# Editing a minibinder against a DUF4242 domain-containing protein

The target was a DUF4242 domain-containing protein from Chloroflexota.

Target sequence: MPKFIDYHPQMPQMPPETVGQMKEMIESGAPNSFGATALNIFMGADGSGYCLSEGPDAESIIKSHDAGGVPLDKDHITEVNSLV

Starting binder: QSKKEKKLEKKERKYYKRIYKRMKKEMRKMRREGVESHEEARERLKKVIKKAVAKIKDPEVKELFDDRMISFLSGFAAQMYFSKNPKIQKMAQ

Here is the predicted structure of the unmutated complex.
Amino acid sequence: MPKFIDYHPQMPQMPPETVGQMKEMIESGAPNSFGATALNIFMGADGSGYCLSEGPDAESIIKSHDAGGVPLDKDHITEVNSLV
Amino acid sequence: QSKKEKKLEKKERKYYKRIYKRMKKEMRKMRREGVESHEEARERLKKVIKKAVAKIKDPEVKELFDDRMISFLSGFAAQMYFSKNPKIQKMAQ
């Protein structure tokens, strides 16, 4: 299944309890209604964020972010392959 | 992390727990009504979150719950509402 990395110039500062809930969702490995699965989230020191995900296409990842309240610019997503 | 930052973080967690309780109450109502639209669920949860944020008196804490945070929380809560994962379903009850 294709993997994607996407970039958010400004990420919301997540409350600690929300981080724990998000960790449970990622660790479950369950795809959402768009067929996308979050693999990890990386917070930049400058308030940016990067999301690693898996899904059928980039459009599915964009729809997932839109539905999750964190809209993703279509120019900020790149298909990637795991080297390891 | 400064002493002031730790105190602010504690206050933020307290208000988030209050917001989360209200989101769960709205999710129970949405389940009874049979809400199936992701857009409707997100909008209802957004309204509940906005109401709770409006009641925050501490301006430093209120600033942490800005429009981006409210958008994220409402969308995240909607994803929890539609999740088929048993652990997530338990968290949303």

No experiment stands behind the structures or binding outcomes described here; all are computed predictions.

1. The predicted verdict on Y16L was reduced binding. In helix 1 of the starting binder, Y16 lay against the target's P15 and E17 and hydrogen-bonded to its T18. The leucine mutant could not be placed reliably, so its contacts are unknown. Leucine has no polar group to offer T18, which may have been part of the cost. The starting design stayed.

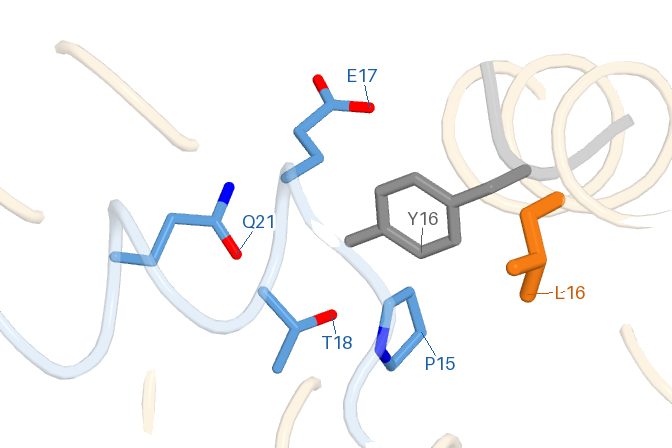
Binder edit Y16L, with the old side chain in gray, the new one in orange, and target residues P15, E17, T18 and Q21 in blue. Only one of the repeated predictions is pictured each time, with dashes for its possible hydrogen bonds; the description keeps to bonds found in a majority of the models.

2. With S83N on the binder, predicted affinity rose sharply over the starting design. S83, in the loop after helix 4, had no lasting contact with the target, while the longer asparagine just brushed the target's M25, A30, P31 and N32. Elsewhere, binder H38 met target F34 and binder N85 met target A30, though binder I88 left target E24. Such light touches hardly explain so large a gain, but the binder may have settled better against this target loop. The mutant became the best design so far.

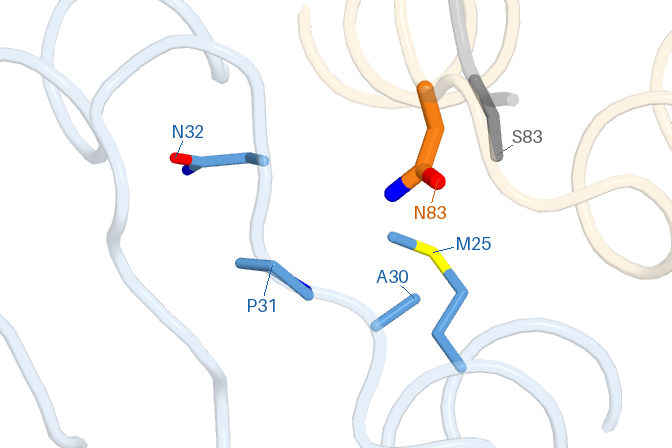
Binder edit S83N beside target residues M25, A30, P31 and N32.

3. There was reason to expect that Y16E made binding stronger. The tyrosine had touched the target's P15 and E17 and hydrogen-bonded to T18 and Q21. Glutamate gave up Q21 but kept the rest, reached target P16, and added hydrogen bonds to the backbone of E17 and T18. These residues begin a target helix, where exposed backbone NH groups suit a negative charge, so the glutamate probably acted as a helix cap. Binder E12 also came against both target prolines, while binder Y20 lost its bond to Q21. Y16E was carried forward alongside S83N.

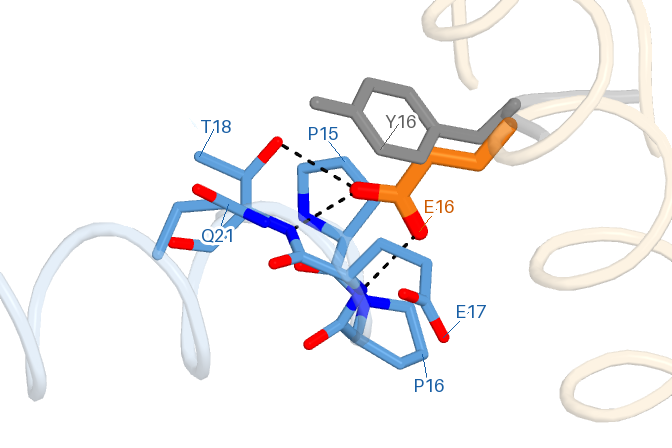
Binder edit Y16E beside target residues P15, P16, E17, T18 and Q21.

4. K87R was predicted to be about indistinguishable from the best design so far. The lysine, in binder helix 5, had only grazed the target's E24. Arginine formed salt bridges with E24 and E27 and leaned on target S28. Exposed charge pairs often gain little over their interactions with water, which may be why the new contacts brought no clear benefit. K87 stayed.

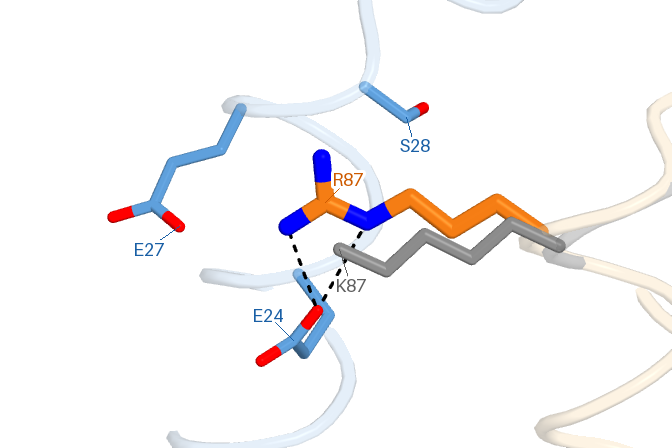
Binder edit K87R beside target residues E24, E27 and S28.

5. The computed verdict on E16K was greatly reduced binding. Lysine kept contact with the target's P15 but lost all of the glutamate's hydrogen bonds to E17 and T18. Binder E12 and R13 also lost contacts with the target prolines, though binder M80 gained target Q21. A positive side chain cannot accept hydrogen bonds from backbone NH groups, so the result fitted the capping idea. E16 was retained.

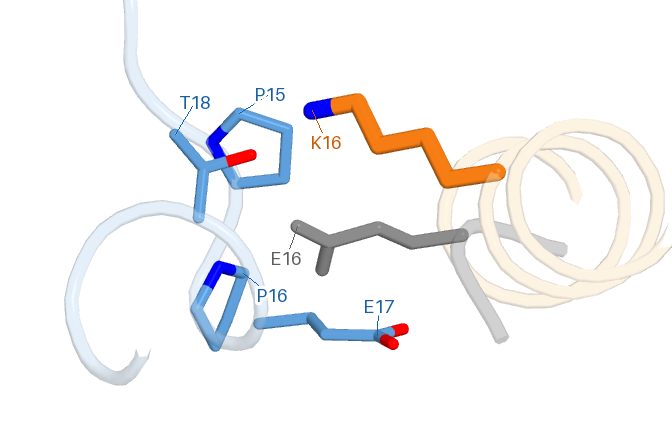
Binder edit E16K beside target residues P15, P16, E17 and T18.

6. With N83T, modelled affinity fell below that of the best design so far. In that design, N83 hydrogen-bonded to the backbone of the target's P31, whereas threonine only skimmed A30. Binder R42, R68 and S71 each lost a contact as well. Threonine, like the original serine, is polar but short, suggesting that this position needed the reach of the asparagine amide. N83 stayed.

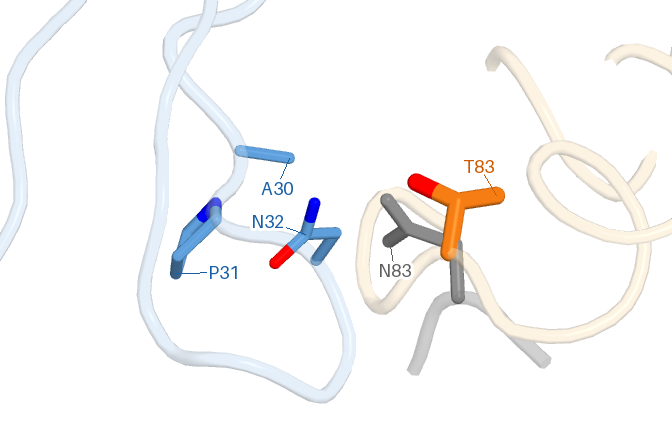
Binder edit N83T beside target residues A30, P31 and N32.

7. F76R was expected to make binding much weaker. From binder helix 4, the phenylalanine ring rested against T18, Q21, M22 and M25, along one face of the target helix. Arginine held on to M22 alone, and nearby binder residues M69, S71 and F72 lost contacts too. A flexible, charged side chain was probably a poor substitute for a broad ring on this methionine-rich patch. The edit was dropped.

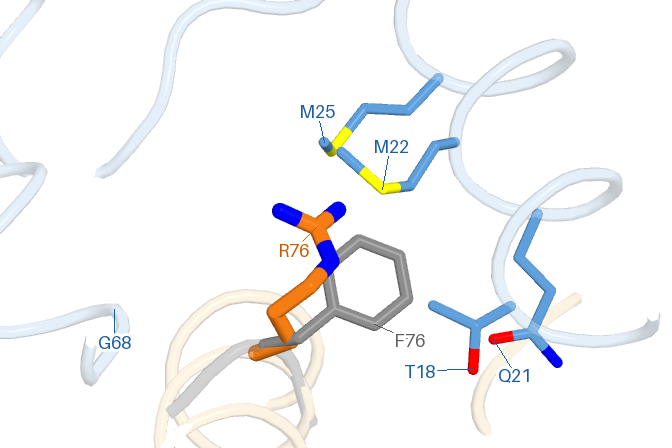
Binder edit F76R beside target residues T18, Q21, M22, M25 and G68.

8. F76L came out as probably far looser than the best design so far. Leucine preserved the hydrophobic character of the position, yet it too reached only the target's M22. Binder F72 also parted from target P12, and binder N83 lost its bond to target P31. Hydrophobicity alone seemed insufficient, and the size and flat shape of the ring likely mattered. F76 remained.

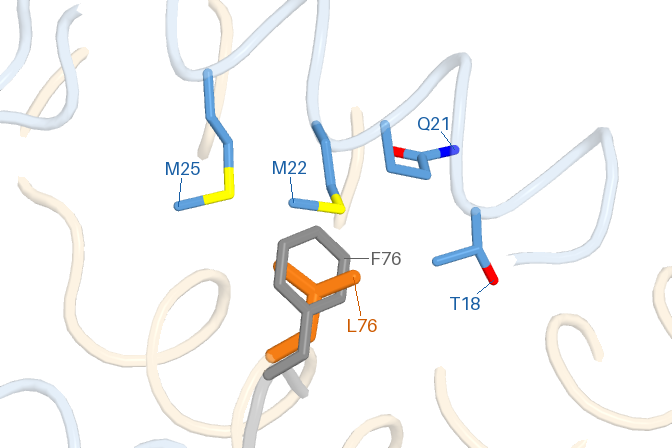
Binder edit F76L beside target residues T18, Q21, M22 and M25.

9. The predicted verdict on Y20I was improved binding. The tyrosine, in binder helix 1, had touched the target's E17 and Q21 and hydrogen-bonded to T18. Isoleucine kept only the E17 contact, but helix 4 gained new ones: binder L73 with target P15, Q79 with A67, and M80 with Q21. Removing the bulky ring may have let that helix sit more snugly, outweighing the lost hydrogen bond. Y20I joined S83N and Y16E in the best design so far.

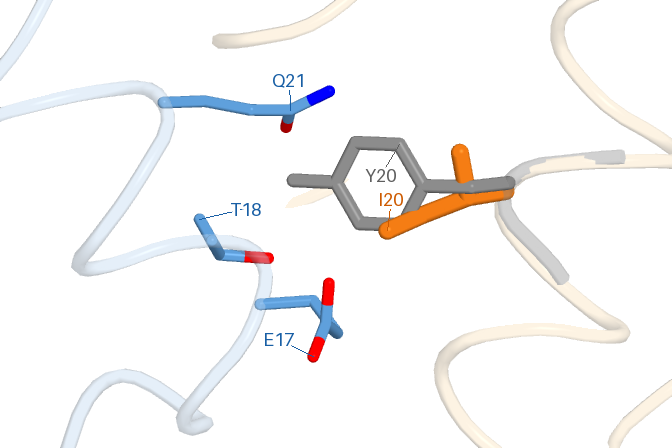
Binder edit Y20I beside target residues E17, T18 and Q21.

10. With F76L tried again, now alongside I20, predicted affinity decreased relative to the best design so far. This time leucine reached both M22 and M25 of the target, but it still missed T18 and Q21, and binder L73 lost target P15. The penalty was milder than before, perhaps because more of the patch stayed covered. The phenylalanine was kept.

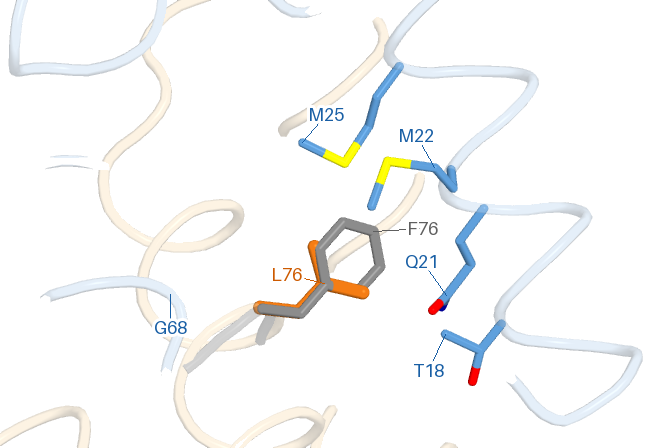
Binder edit F76L, in the design carrying I20, beside target residues T18, Q21, M22, M25 and G68.

11. There was reason to expect that Q79K made binding much weaker. Q79, in binder helix 4, had hydrogen-bonded to the backbone of the target's S64 and nestled against A67 and G68. The model gave no dependable arrangement for the lysine mutant, so the cause is uncertain. A spot so close to the target backbone may have suited a neutral amide better than a longer, charged side chain. Q79 stayed.

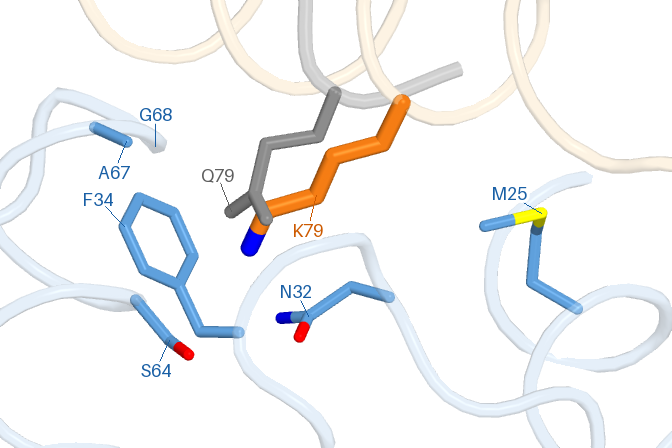
Binder edit Q79K beside target residues M25, N32, F34, S64, A67 and G68.

12. E16Q was predicted to be far looser than the best design so far. Glutamine still touched the target's P15 and E17 and hydrogen-bonded to the E17 backbone and to T18. However, it lost the bond to the T18 backbone and the contact with target P16, and binder R42 lost its bond to target A67. Since glutamine has nearly the shape of glutamate, the large drop pointed to the charged carboxylate as the important feature. The edit was not kept.

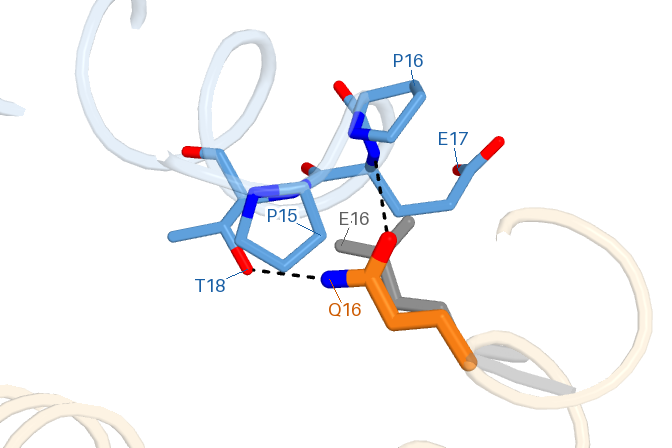
Binder edit E16Q beside target residues P15, P16, E17 and T18.

13. The computed verdict on R42S was essentially unchanged binding. From binder helix 2, arginine had hydrogen-bonded to the backbone of the target's D66 and A67. Serine made no persistent contact, and binder Q79 also slipped off A67. Those bonds apparently contributed little overall, perhaps because water could replace them. With no clear gain, R42 remained.

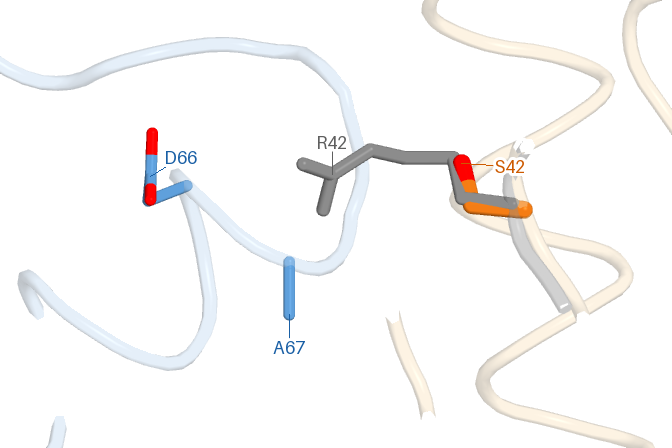
Binder edit R42S beside target residues D66 and A67.

14. With E16P on the binder, modelled affinity dropped steeply. The new proline touched only the target's P15, and the hydrogen bonds to E17 and T18 vanished. Binder R13 lost its salt bridge with target E17, and binder E12 lost target P15. Proline cannot supply a side-chain cap, and it may also have distorted binder helix 1. E16 stayed.

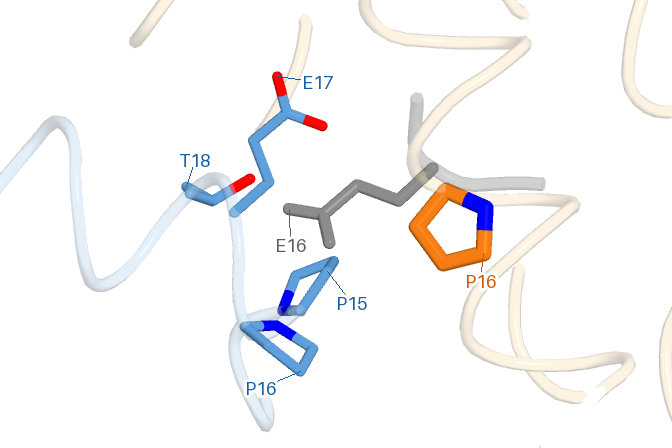
Binder edit E16P beside target residues P15, P16, E17 and T18.

15. E16D was expected to make binding weaker. Aspartate preserved the charge and the hydrogen bonds to the target's E17 and T18, but no longer touched target P16. Binder H38 lost target F34 and binder M80 lost target Q21, which binder I20 picked up. The penalty was smaller than with lysine, glutamine or proline, suggesting that negative charge mattered most and that glutamate's extra length improved the fit. The glutamate was kept.

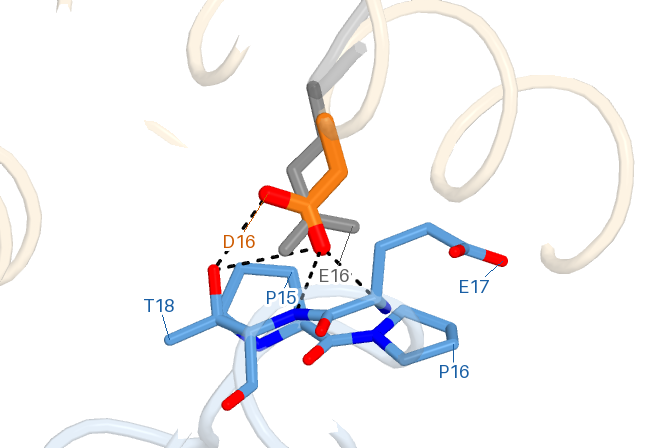
Binder edit E16D beside target residues P15, P16, E17 and T18.

16. S71K came out as probably no different in affinity from the best design so far. The serine, in binder helix 4, had hydrogen-bonded to the backbone of the target's G69. Lysine instead lay along G69 and target P71, while binder R42 lost its bond to target A67. The new surface contact may have offset the lost bonds, or neither may have mattered much. S71 remained.

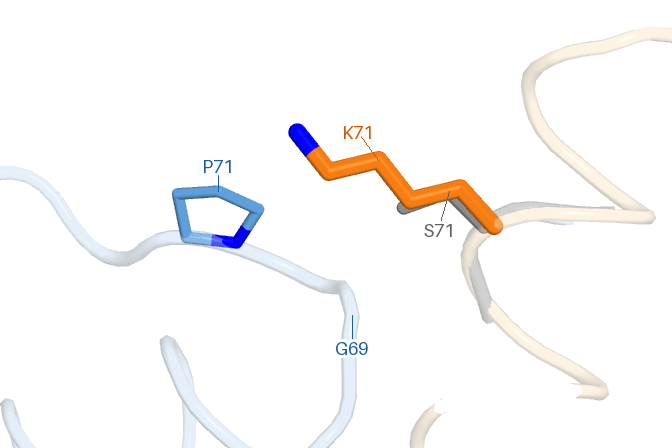
Binder edit S71K beside target residues G69 and P71.

17. The predicted verdict on F76E was reduced binding. Glutamate retained only the target's M22 from the patch that the ring had covered. Binder M91 gained target M25, while binder M80 lost target Q21. As with arginine and leucine, poorer coverage was the likely cost, although the contacts do not explain why this charged replacement was penalized less than arginine had been in an earlier design. F76 stayed.

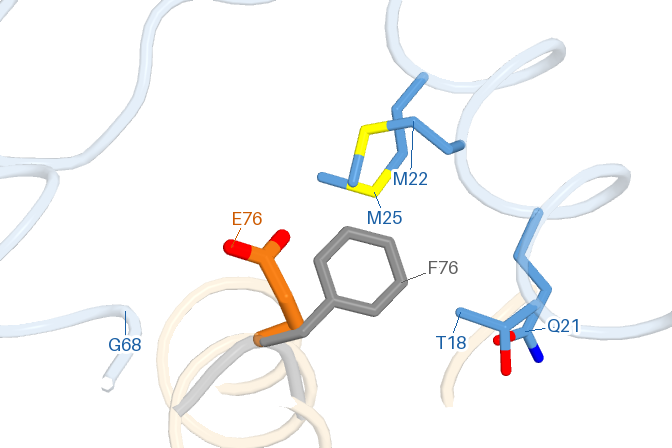
Binder edit F76E beside target residues T18, Q21, M22, M25 and G68.

The best design overall was the mutant from step 9, carrying Y16E/Y20I/S83N. It was predicted to bind far better than the starting design, and its interface was modelled with confidence.

Final binder: QSKKEKKLEKKERKYEKRIIKRMKKEMRKMRREGVESHEEARERLKKVIKKAVAKIKDPEVKELFDDRMISFLSGFAAQMYFNKNPKIQKMAQ

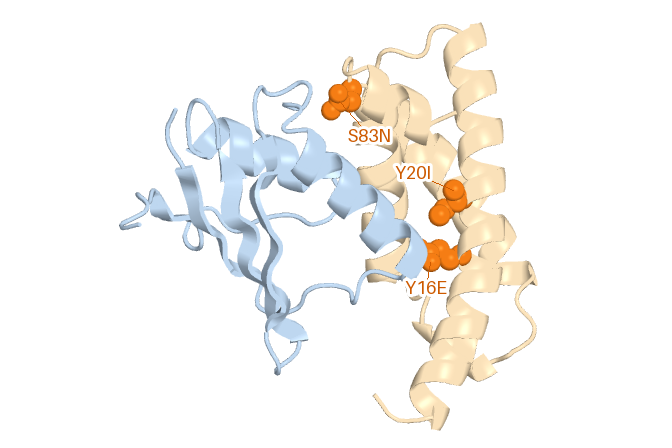
The final complex, with the target in pale blue, the binder in pale orange, and the side chains that differ from the start as orange spheres.

For this target, the predictions favor a binder that caps the helix beginning at the target's P16 and covers its methionine-rich face. Binder position 16 did best with glutamate, bonded to the backbone of target E17 and T18. Position 76 did best with phenylalanine, spanning target T18, Q21, M22 and M25. Binder M69, F72 and L73 extended that hydrophobic surface toward target P12 and P15, though they were never edited.

Around this core, the predictions favor asparagine at binder position 83 to reach the target's P31 backbone, glutamine at 79 beside target S64, A67 and G68, and the more compact isoleucine over tyrosine at 20. They argue against neutral, positive or shorter side chains at 16, leucine or charged residues at 76, lysine at 79, and serine or threonine at 83. The edits at 42, 71 and 87 made little predicted difference, even when they removed hydrogen bonds or added salt bridges.